Redesigning an antibody Fv against toxin higB-1

The target is the bacterial toxin higB-1: MIQSFADKDSRAFFEGKRVRRLERVAGPLVRKLTQLDEADELRDLASVPGNRLERLHTGEYSIRVNQQMRIVFRWTDEGPSHVKVEDYH

The starting Fv, with its heavy chain (HC) and light chain (LC) each numbered sequentially: VH: EVQLQQPGPVLVKPGASVRMSCKASGYNFTTRAINWVKQSHGKSLEWIGIIYPRRLKTKYNQKFKGKATLTVDTSSSTAYMELNSLTSEDSAVYYCTRYEVNSETGEASLYWGQGTSVTVSS VL: DVVLTQTPLSLPVNIGDQASISCKSTKSLPNPDDVLILDWYLQKPGQSPQLLIYLNYNRVSGVPDRFSGSGSGTDFTLKISRVEAEDLGVYYCFQIDEPKTFGSGTKLEIK

A model of the two together, with the target as the first chain:
């Protein structure tokens, strides 16, 4: 279960609010945030090849939303935290 | 220190059942899933299934549905696997494992029990 | 059925040699830029398996940098740049998919 967000836009989108910069990816983003929220072990996210689960040099993890956008998070005992949606670039 | 303690070897008769334990220590038992793995004849490895103690949720490899039953006792921090209707094909070493990710560094660790050897013989 | 095939099954080496182990999956990836997620394990004689490399490329803390993982799509390689006696045992790849699948194993042994 998602414990926290790293920015207001990502939190607002997850809470069901419209977020202008995320509108073009809203469908995939709902699905990916739901997968993240439901994961009970980090490797649950690895079983979806399109997620491209990877560890970043910061120790955070990412899953892909599309070719340009990803979800970045920390994995904790209680689930993902500091969740943010950002451009891949 | 994280530990997963499993019992030593057991000898059982065909058609019987066996229940083996995986006693966890050194962490909050409810925060991590326990995976079970079979190793036949010291070479092939097969994933049996996973149990999530917090949600009491299980997932099984289709090959082990009906053969293996995963349970937990949270009061004793112990996971259990029961194998029923034993045959010689069930003779193997059975491991419990726990996956961990350090929340500060993102480093993964995988802890294994020492394994329980099951021998099914007539 | 999804199968992970490792080659070779037995890899005799001298200490100091480079070793290379292949792992290939039969999993179909409809999107050409998808990549399977693999772990690599070493099982030393008389021991339980131990995780070496997770999520394709990440060495577990304490694993020497002579171990490296590479690959993409469904084809992956584990390399050991200079084999040491402590590296001997059976290596397994493991893909995270349903069902989770281990490779056939590669025994690294002295010539």
């Amino acid at each position: 279960m998602i414990q926290s967000f790293a920015d207001k836009d990502s939190r607002a989108f997850f809470e069901g609010k419209r977020v202008r910069r995320l509108e073009r990816v809203a469908g995939p983003l709902v699905r990916k945030l739901t997968q993240l929220d439901e994961a009970d072990e980090l490797r649950d996210l690895a079983s979806v090849p399109g997620n491209r689960l990877e560890r970043l040099h910061t120790g955070e993890y990412s899953i892909r939303v599309n070719q340009q956008m990803r979800i970045v998070f920390r994995w904790t005992d209680e689930g993902p935290s500091h969740v943010k949606v950002e451009d891949y670039h | 220190e994280v530990q997963l303690q499993q019992p030593g070897p057991v000898l059982v008769k065909p058609g019987a059942s066996v229940r083996m334990s995986c006693k966890a220590s050194g962490y909050n038992f409810t925060t991590r899933a326990i995976n079970w793995v079979k190793q036949s004849h010291g070479k092939s490895l097969e994933w049996i299934g996973i149990i999530y103690p917090r949600r009491l949720k299980t997932k099984y490899n289709q090959k082990f549905k009906g053969k293996a039953t995963l349970t937990v006792d949270t009061s004793s921090s112990t996971a259990y696997m029961e194998l029923n209707s034993l045959t010689s094909e069930d003779s193997a070493v059975y491991y419990c494992t726990r996956y961990e990710v350090n929340s500060e560094t993102g480093e993964a660790s995988l802890y294994w029990g020492q394994g329980t050897s099951v021998t099914v013989s007539s | 059925d999804v199968v992970l095939t490792q080659t070779p099954l037995s890899l005799p080496v001298n200490i100091g040699d480079q070793a290379s182990i292949s792992c290939k999956s039969t999993k179909s990836l409809p999107n050409p830029d998808d990549v399977l997620i693999l772990d690599w394990y070493l099982q030393k004689p008389g021991q339980s398996p131990q995780l070496l490399i997770y999520l394709n490329y990440n060495r577990v803390s304490g694993v020497p940098d002579r171990f490296s993982g590479s690959g993409s799509g469904t084809d992956f390689t584990l390399k050991i740049s200079r084999v040491e006696a402590e590296d001997l045992g059976v290596y397994y790849c493991f893909q995270i998919d349903e069902p989770k699948t281990f490779g056939s194993g590669t025994k690294l042994e002295i010539k």

All structures and binding changes described here are computed predictions, and none has been checked by experiment.

Problem 1. What follows from HC K57->R in CDR-H2 together with HC E107->T in CDR-H3?

Solution. Predicted binding is weaker, so the starting design stays. HC K57 forms a salt bridge with target D40, whereas the arginine only grazes target E38. HC T107 gives up a faint contact with target R55. Elsewhere, HC R54 gains a bridge to target D40, but some packing is lost and HC E100 approaches the like charge of target D77, which may add to the cost.

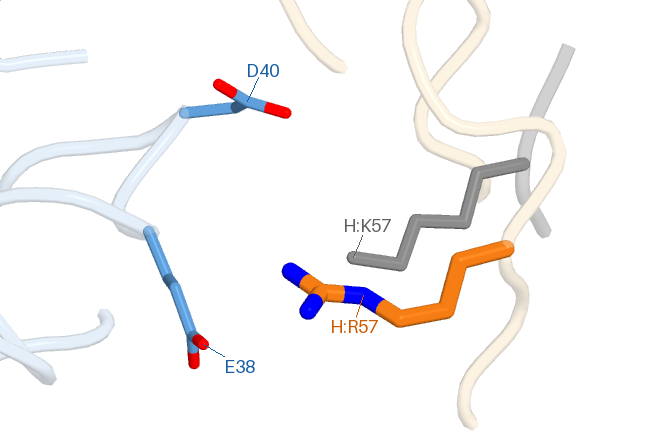
HC K57->R near target E38 and D40, with the old side chain gray, the new one orange and target residues blue. Here and below, any dashes link polar atoms that lie close in one sampled model; the text counts only contacts that most of the models share.

Problem 2. How do HC Y99->R in CDR-H3 and LC I96->F in CDR-L3 affect the complex?

Solution. They are predicted to destabilize it greatly and are dropped. HC Y99 rests against target E41, L42 and R43, and LC I96 against target R43 and A46. The variant cannot be placed reliably, so repulsion or crowding near target R43 is only a possible explanation.

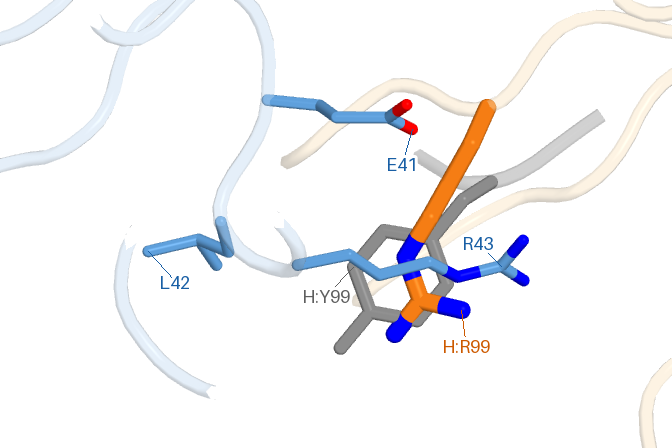
HC Y99->R with target E41, L42 and R43.

Problem 3. What if HC K57->R is paired with LC P99->E in CDR-L3?

Solution. The modelled interface improves, and both substitutions enter the best design so far. This time HC R57 keeps the salt bridge to target D40 and adds a hydrogen bond to the backbone of target E38, as arginine's broad charged tip allows. LC position 99 has no lasting target contact before or after. The same arginine behaves differently in round 1, so it cannot take the credit alone.

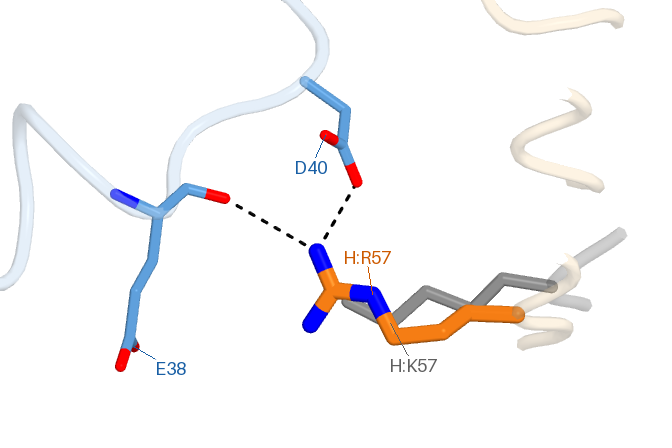
HC K57->R beside target E38 and D40.

Problem 4. What comes of HC A108->E in CDR-H3 with LC K100->Y in CDR-L3?

Solution. The pair is predicted to be very harmful and is discarded. Neither original residue touches the target steadily, and the variant has no dependable pose, so contacts do not explain the loss.

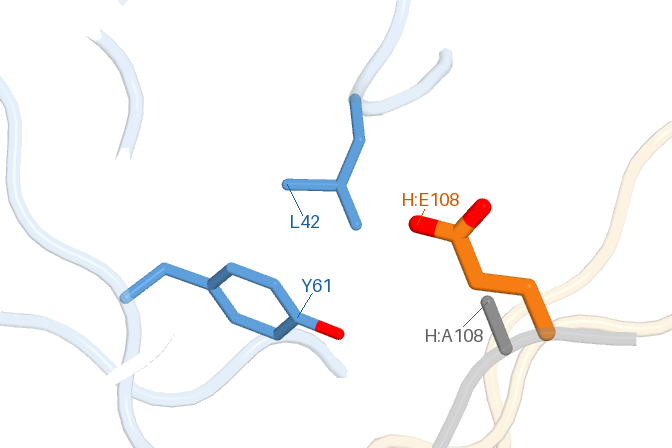
HC A108->E with target L42 and Y61.

Problem 5. How does LC K100->Y fare alongside HC E107->T?

Solution. Predicted binding is much weaker, and neither is kept. HC E107 only brushes target R55, LC K100 has no steady target partner, and the new arrangement is uncertain. Each substitution removes a charge, but the contacts reveal no cause.

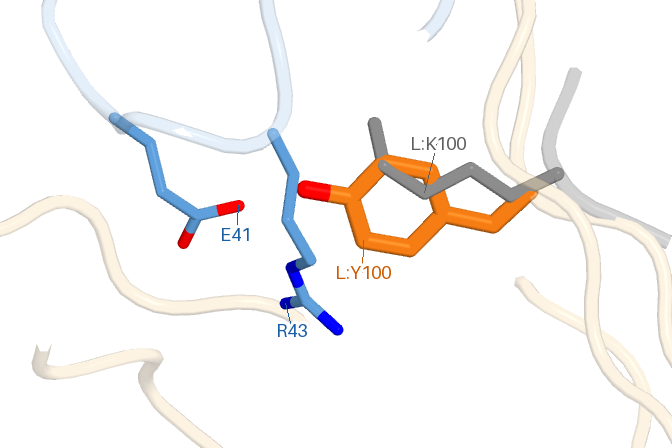
LC K100->Y, overlaid on the earlier pose, with target E41 and R43.

Problem 6. What is the effect of LC Y54->D in the framework and LC F94->Y in CDR-L3?

Solution. The modelled interface deteriorates sharply, so the round 3 design stands. LC Y54 lies against target R55, while the aspartate instead pairs with target R43. LC position 94 skims target R43 either way. Also lost are the hydrogen bonds from HC T105 to target R55 and from LC D33 to target Q67, and the packing of LC L29 on target P49. The new salt bridge apparently cannot repay these losses.

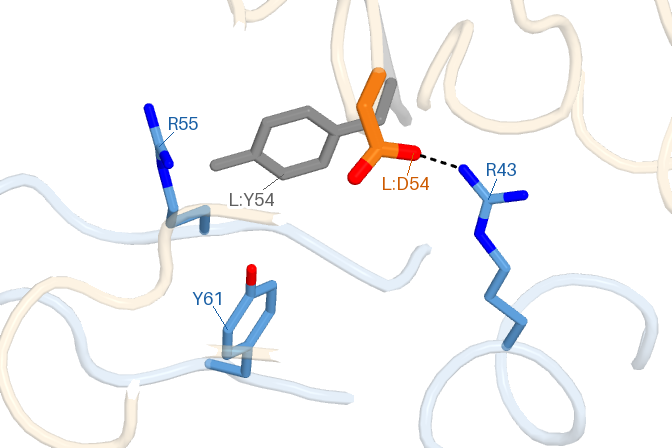
LC Y54->D with target R43, R55 and Y61.

Problem 7. What happens with HC R54->L in CDR-H2 and LC D33->N in CDR-L1?

Solution. The pair is predicted to destabilize the complex severely and is set aside. HC R54 hydrogen-bonds to the backbone of target E78, while LC D33 makes a backbone hydrogen bond with target R52 and also bonds to target Q67. Removing their charges may disturb these polar links, though the variant yields no trustworthy pose to show it.

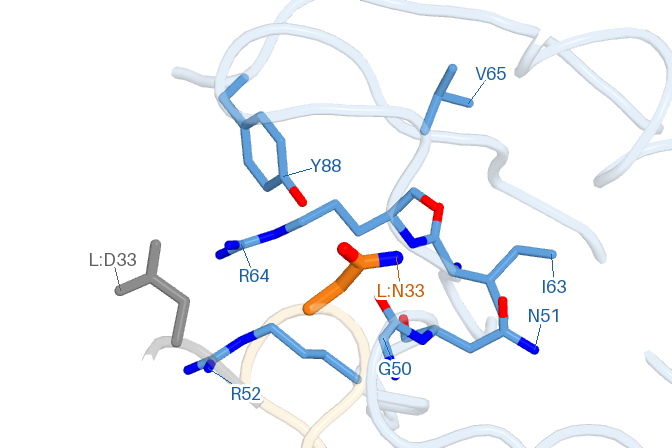
LC D33->N, overlaid on the earlier pose, with target residues including G50, R52 and R64.

Problem 8. Where do HC S103->W in CDR-H3 and LC I37->T in CDR-L1 lead?

Solution. Predicted binding is far weaker, and the pair is dropped. HC S103 sits against target T76, and LC I37 against target A46. Tryptophan may be too bulky for the serine's place, but the new contacts are uncertain and this round cannot separate the two effects.

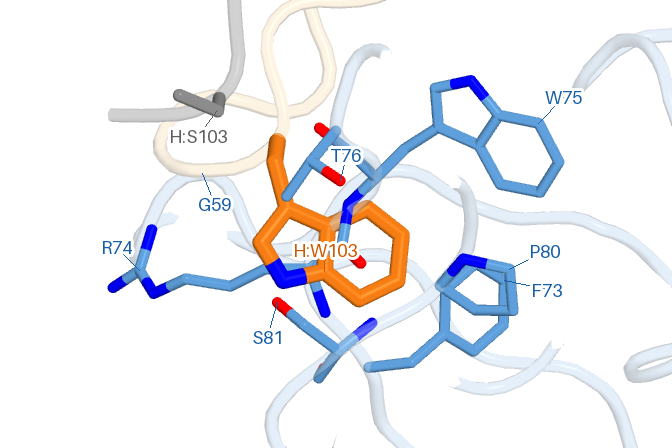
HC S103->W, overlaid on the earlier pose, with target residues including R74, W75 and T76.

Problem 9. How does the design respond to LC D39->E in CDR-L1 and LC L55->K in CDR-L2?

Solution. The modelled interface deteriorates greatly, and both are rejected. LC D39 lightly touches target R43, and LC L55 nestles against target L53 and Y61. No reliable pose emerges, but a charged lysine plausibly suits that hydrophobic patch poorly.

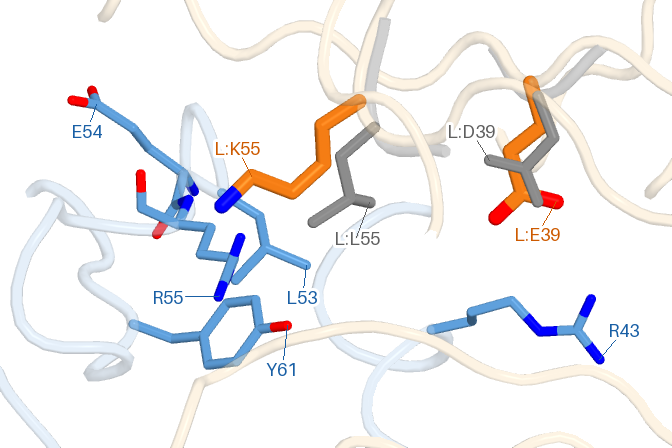
LC L55->K and LC D39->E, overlaid on the earlier pose, with target R43, L53, R55 and Y61.

Problem 10. What do HC R54->Y in CDR-H2 and HC T105->H in CDR-H3 do?

Solution. Together they are predicted to be strongly harmful and are not retained. The tyrosine loses the arginine's hydrogen bond to the backbone of target E78, although the histidine preserves the backbone bond with target R55. The pose shifts, parting LC D33 from target Q67 and LC V35 from target R52, which suggests that the damage spreads beyond the substituted sites.

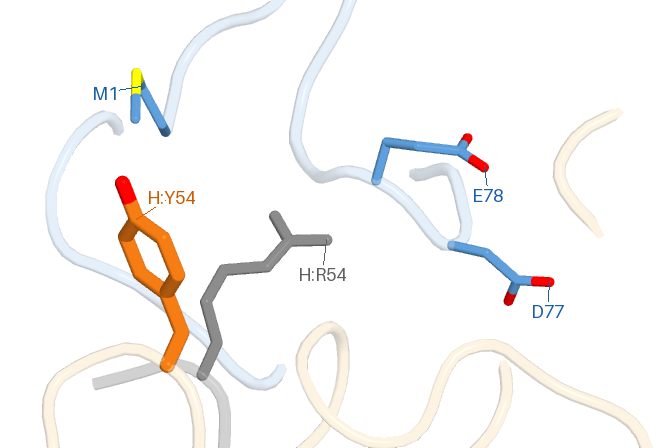
HC R54->Y with target M1, D77 and E78.

Problem 11. What results from the neighbouring CDR-H3 substitutions HC V101->A and HC N102->V?

Solution. Predicted binding is much weaker, leaving the round 3 design in place. HC V101 fits against target L42, Y61 and W75, and HC N102 just reaches target W75. Alanine may be too small to cover this hydrophobic cluster, though the variant's placement is unresolved and either change could contribute.

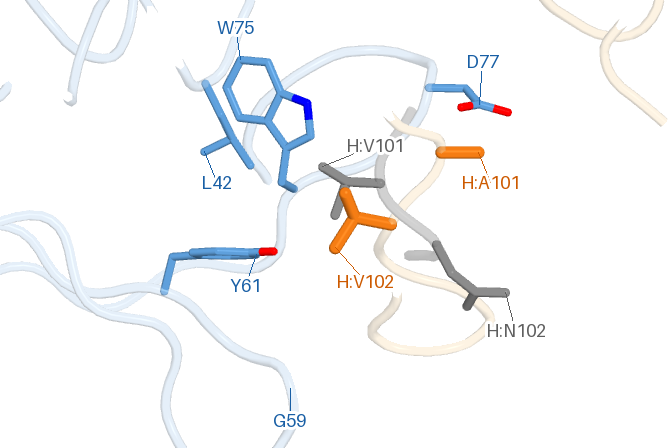
HC V101->A and HC N102->V with target residues including L42, Y61 and W75.

Problem 12. What about LC V35->T and LC I37->T, both in CDR-L1?

Solution. Predicted binding is stronger, and both join the best design so far. LC T35 retains the packing on target R52 and gains a backbone-to-backbone hydrogen bond with target P49, while LC T37 still meets target A46. Threonine is branched like valine and isoleucine, so it may preserve their fit while better suiting polar surroundings. The new bond does not use its hydroxyl, hinting at a small loop adjustment. LC I37->T also appears in round 8, which casts more suspicion on the tryptophan there.

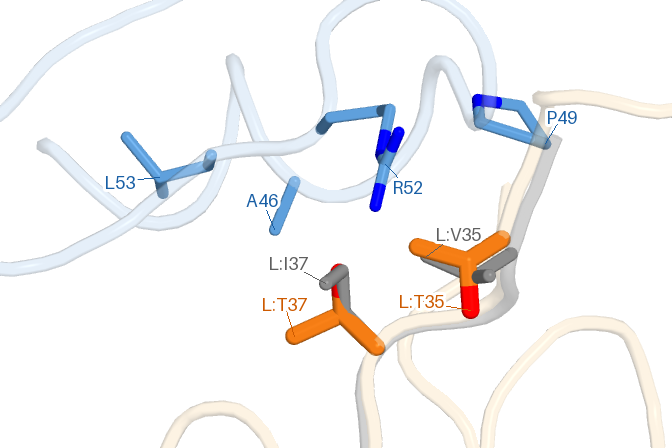
LC V35->T and LC I37->T with target A46, P49, R52 and L53.

Problem 13. What follows when LC L38->F in CDR-L1 accompanies LC K100->Y?

Solution. The pair is predicted to be harmless but no real help, so it is not adopted. LC position 38 still lacks a steady target contact, and LC Y100 now grazes target R43. New contacts elsewhere, including a hydrogen bond from LC T37 to the backbone of target A46, bring no net benefit. The tyrosine thus seems tolerable in this setting.

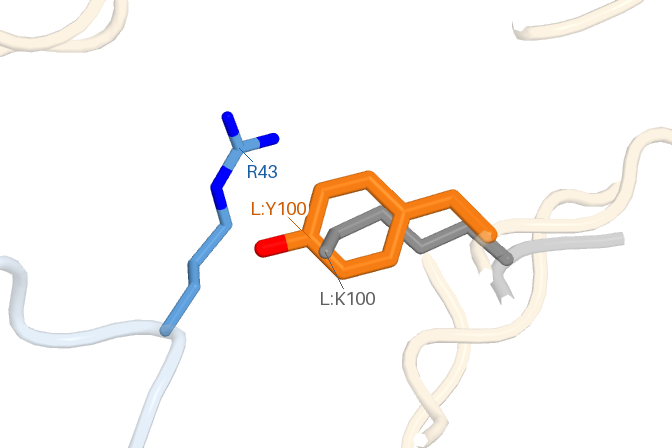
LC K100->Y beside target R43.

Problem 14. How do LC D39->Y in CDR-L1 and LC N58->D in CDR-L2 fare?

Solution. They are predicted to destabilize the complex greatly and are discarded. In the best design so far, LC D39 forms a salt bridge with target R43, and LC N58 leans on target R55. Tyrosine cannot supply that bridge, which may outweigh any attraction between the new aspartate and target R55. The variant's own contacts cannot be read with confidence.

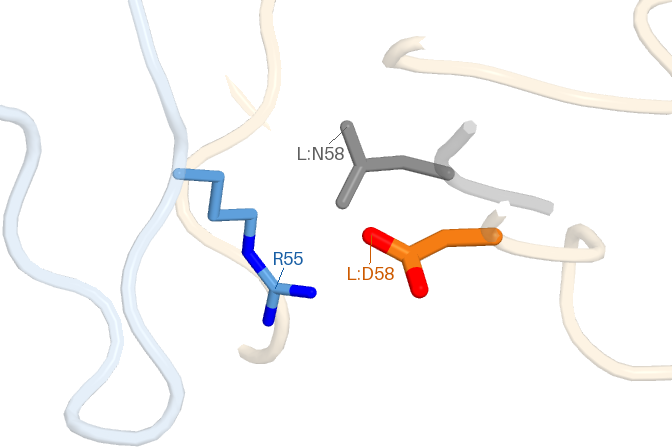
LC N58->D, overlaid on the earlier pose, with target R55.

Problem 15. What do HC A108->E and LC K100->Y do on the round 12 design?

Solution. As in round 4, predicted binding is far weaker and the pair is dropped. With no steady contacts beforehand and no reliable pose afterward, the mechanism is unclear. Round 13 tolerates the tyrosine, which points toward the glutamate or the combination.

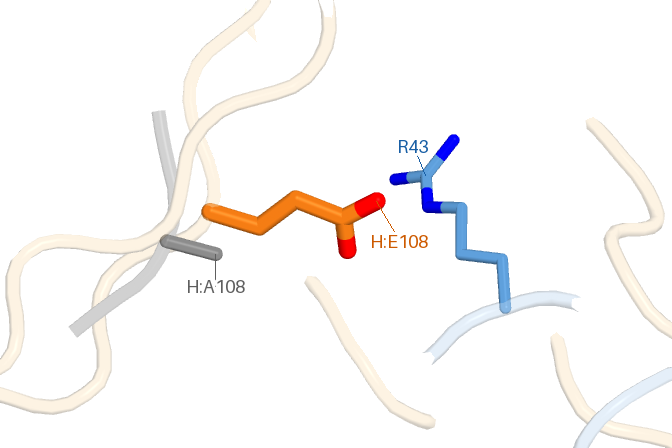
HC A108->E, overlaid on the earlier pose, with target R43.

Problem 16. What is the outcome of HC G106->I in CDR-H3 with LC I96->E in CDR-L3?

Solution. The pair is predicted to be very harmful and is not kept. HC G106 makes backbone hydrogen bonds with target R55 and Y61, and LC I96 lies against target R43 and A46. Isoleucine may block glycine's close approach, and glutamate may sacrifice nonpolar packing, but there is no dependable pose to test either idea.

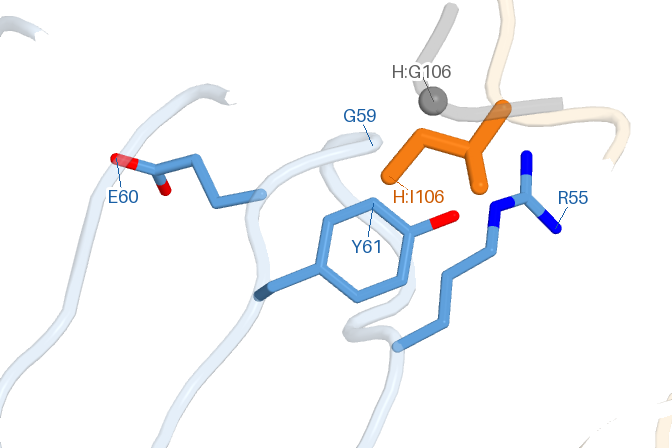
HC G106->I, overlaid on the earlier pose, with target R55, G59, E60 and Y61.

Problem 17. What happens when CDR-H2 receives HC I50->R and HC Y52->K?

Solution. The modelled interface deteriorates sharply, and both are rejected. HC I50 brushes target E41, while HC Y52 covers target D40, E41 and D44 and hydrogen-bonds to the last. The variant adopts a different pose, with the arginine salt-bridging target D77 and the lysine bonding to that residue's backbone. Positive charge appears to be no substitute for the tyrosine's fit, even on an acidic surface.

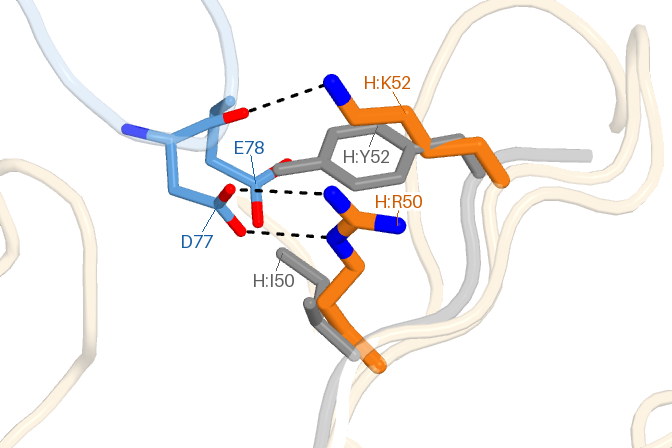
HC I50->R and HC Y52->K with target D77 and E78, the old binder overlaid on the new pose.

The overall best is the round 12 design, carrying HC K57->R, LC V35->T, LC I37->T and LC P99->E. Its predicted binding is far stronger than that of the start, and its interface is modelled with confidence.

Its sequence is: VH: EVQLQQPGPVLVKPGASVRMSCKASGYNFTTRAINWVKQSHGKSLEWIGIIYPRRLRTKYNQKFKGKATLTVDTSSSTAYMELNSLTSEDSAVYYCTRYEVNSETGEASLYWGQGTSVTVSS VL: DVVLTQTPLSLPVNIGDQASISCKSTKSLPNPDDTLTLDWYLQKPGQSPQLLIYLNYNRVSGVPDRFSGSGSGTDFTLKISRVEAEDLGVYYCFQIDEEKTFGSGTKLEIK

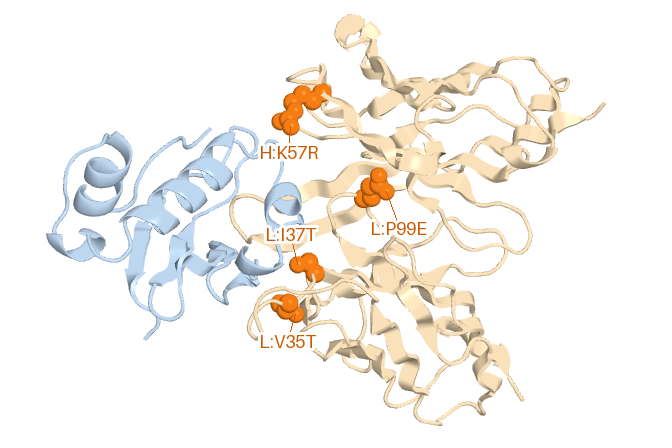
The final complex, with the target pale blue, the binder pale orange and side chains that differ from the start as orange spheres.

Because substitutions come in pairs, the preferences of single positions are inferred. The predictions favor opposite charges at specific sites: HC R55 and R57 for target D40, HC R32 for target D77, LC D39 for target R43 and LC D34 for target R64. They favor aliphatic side chains at HC V101 and LC L55 around target Y61, and at LC I96 by target A46. Tyrosines suit HC positions 52 and 99 along the target helix around R43 and D44, and LC position 54 against target R55. Compact residues suit the close-fitting loops, namely HC S103 and G106 and LC T35 and T37.

The predictions argue against adding bulk at those CDR-H3 positions, shrinking HC V101, or removing the charges of HC R54, LC D33 and LC D39. They also disfavor trading a well-packed aromatic or aliphatic side chain for a charged one, even when an opposite charge lies nearby on the target.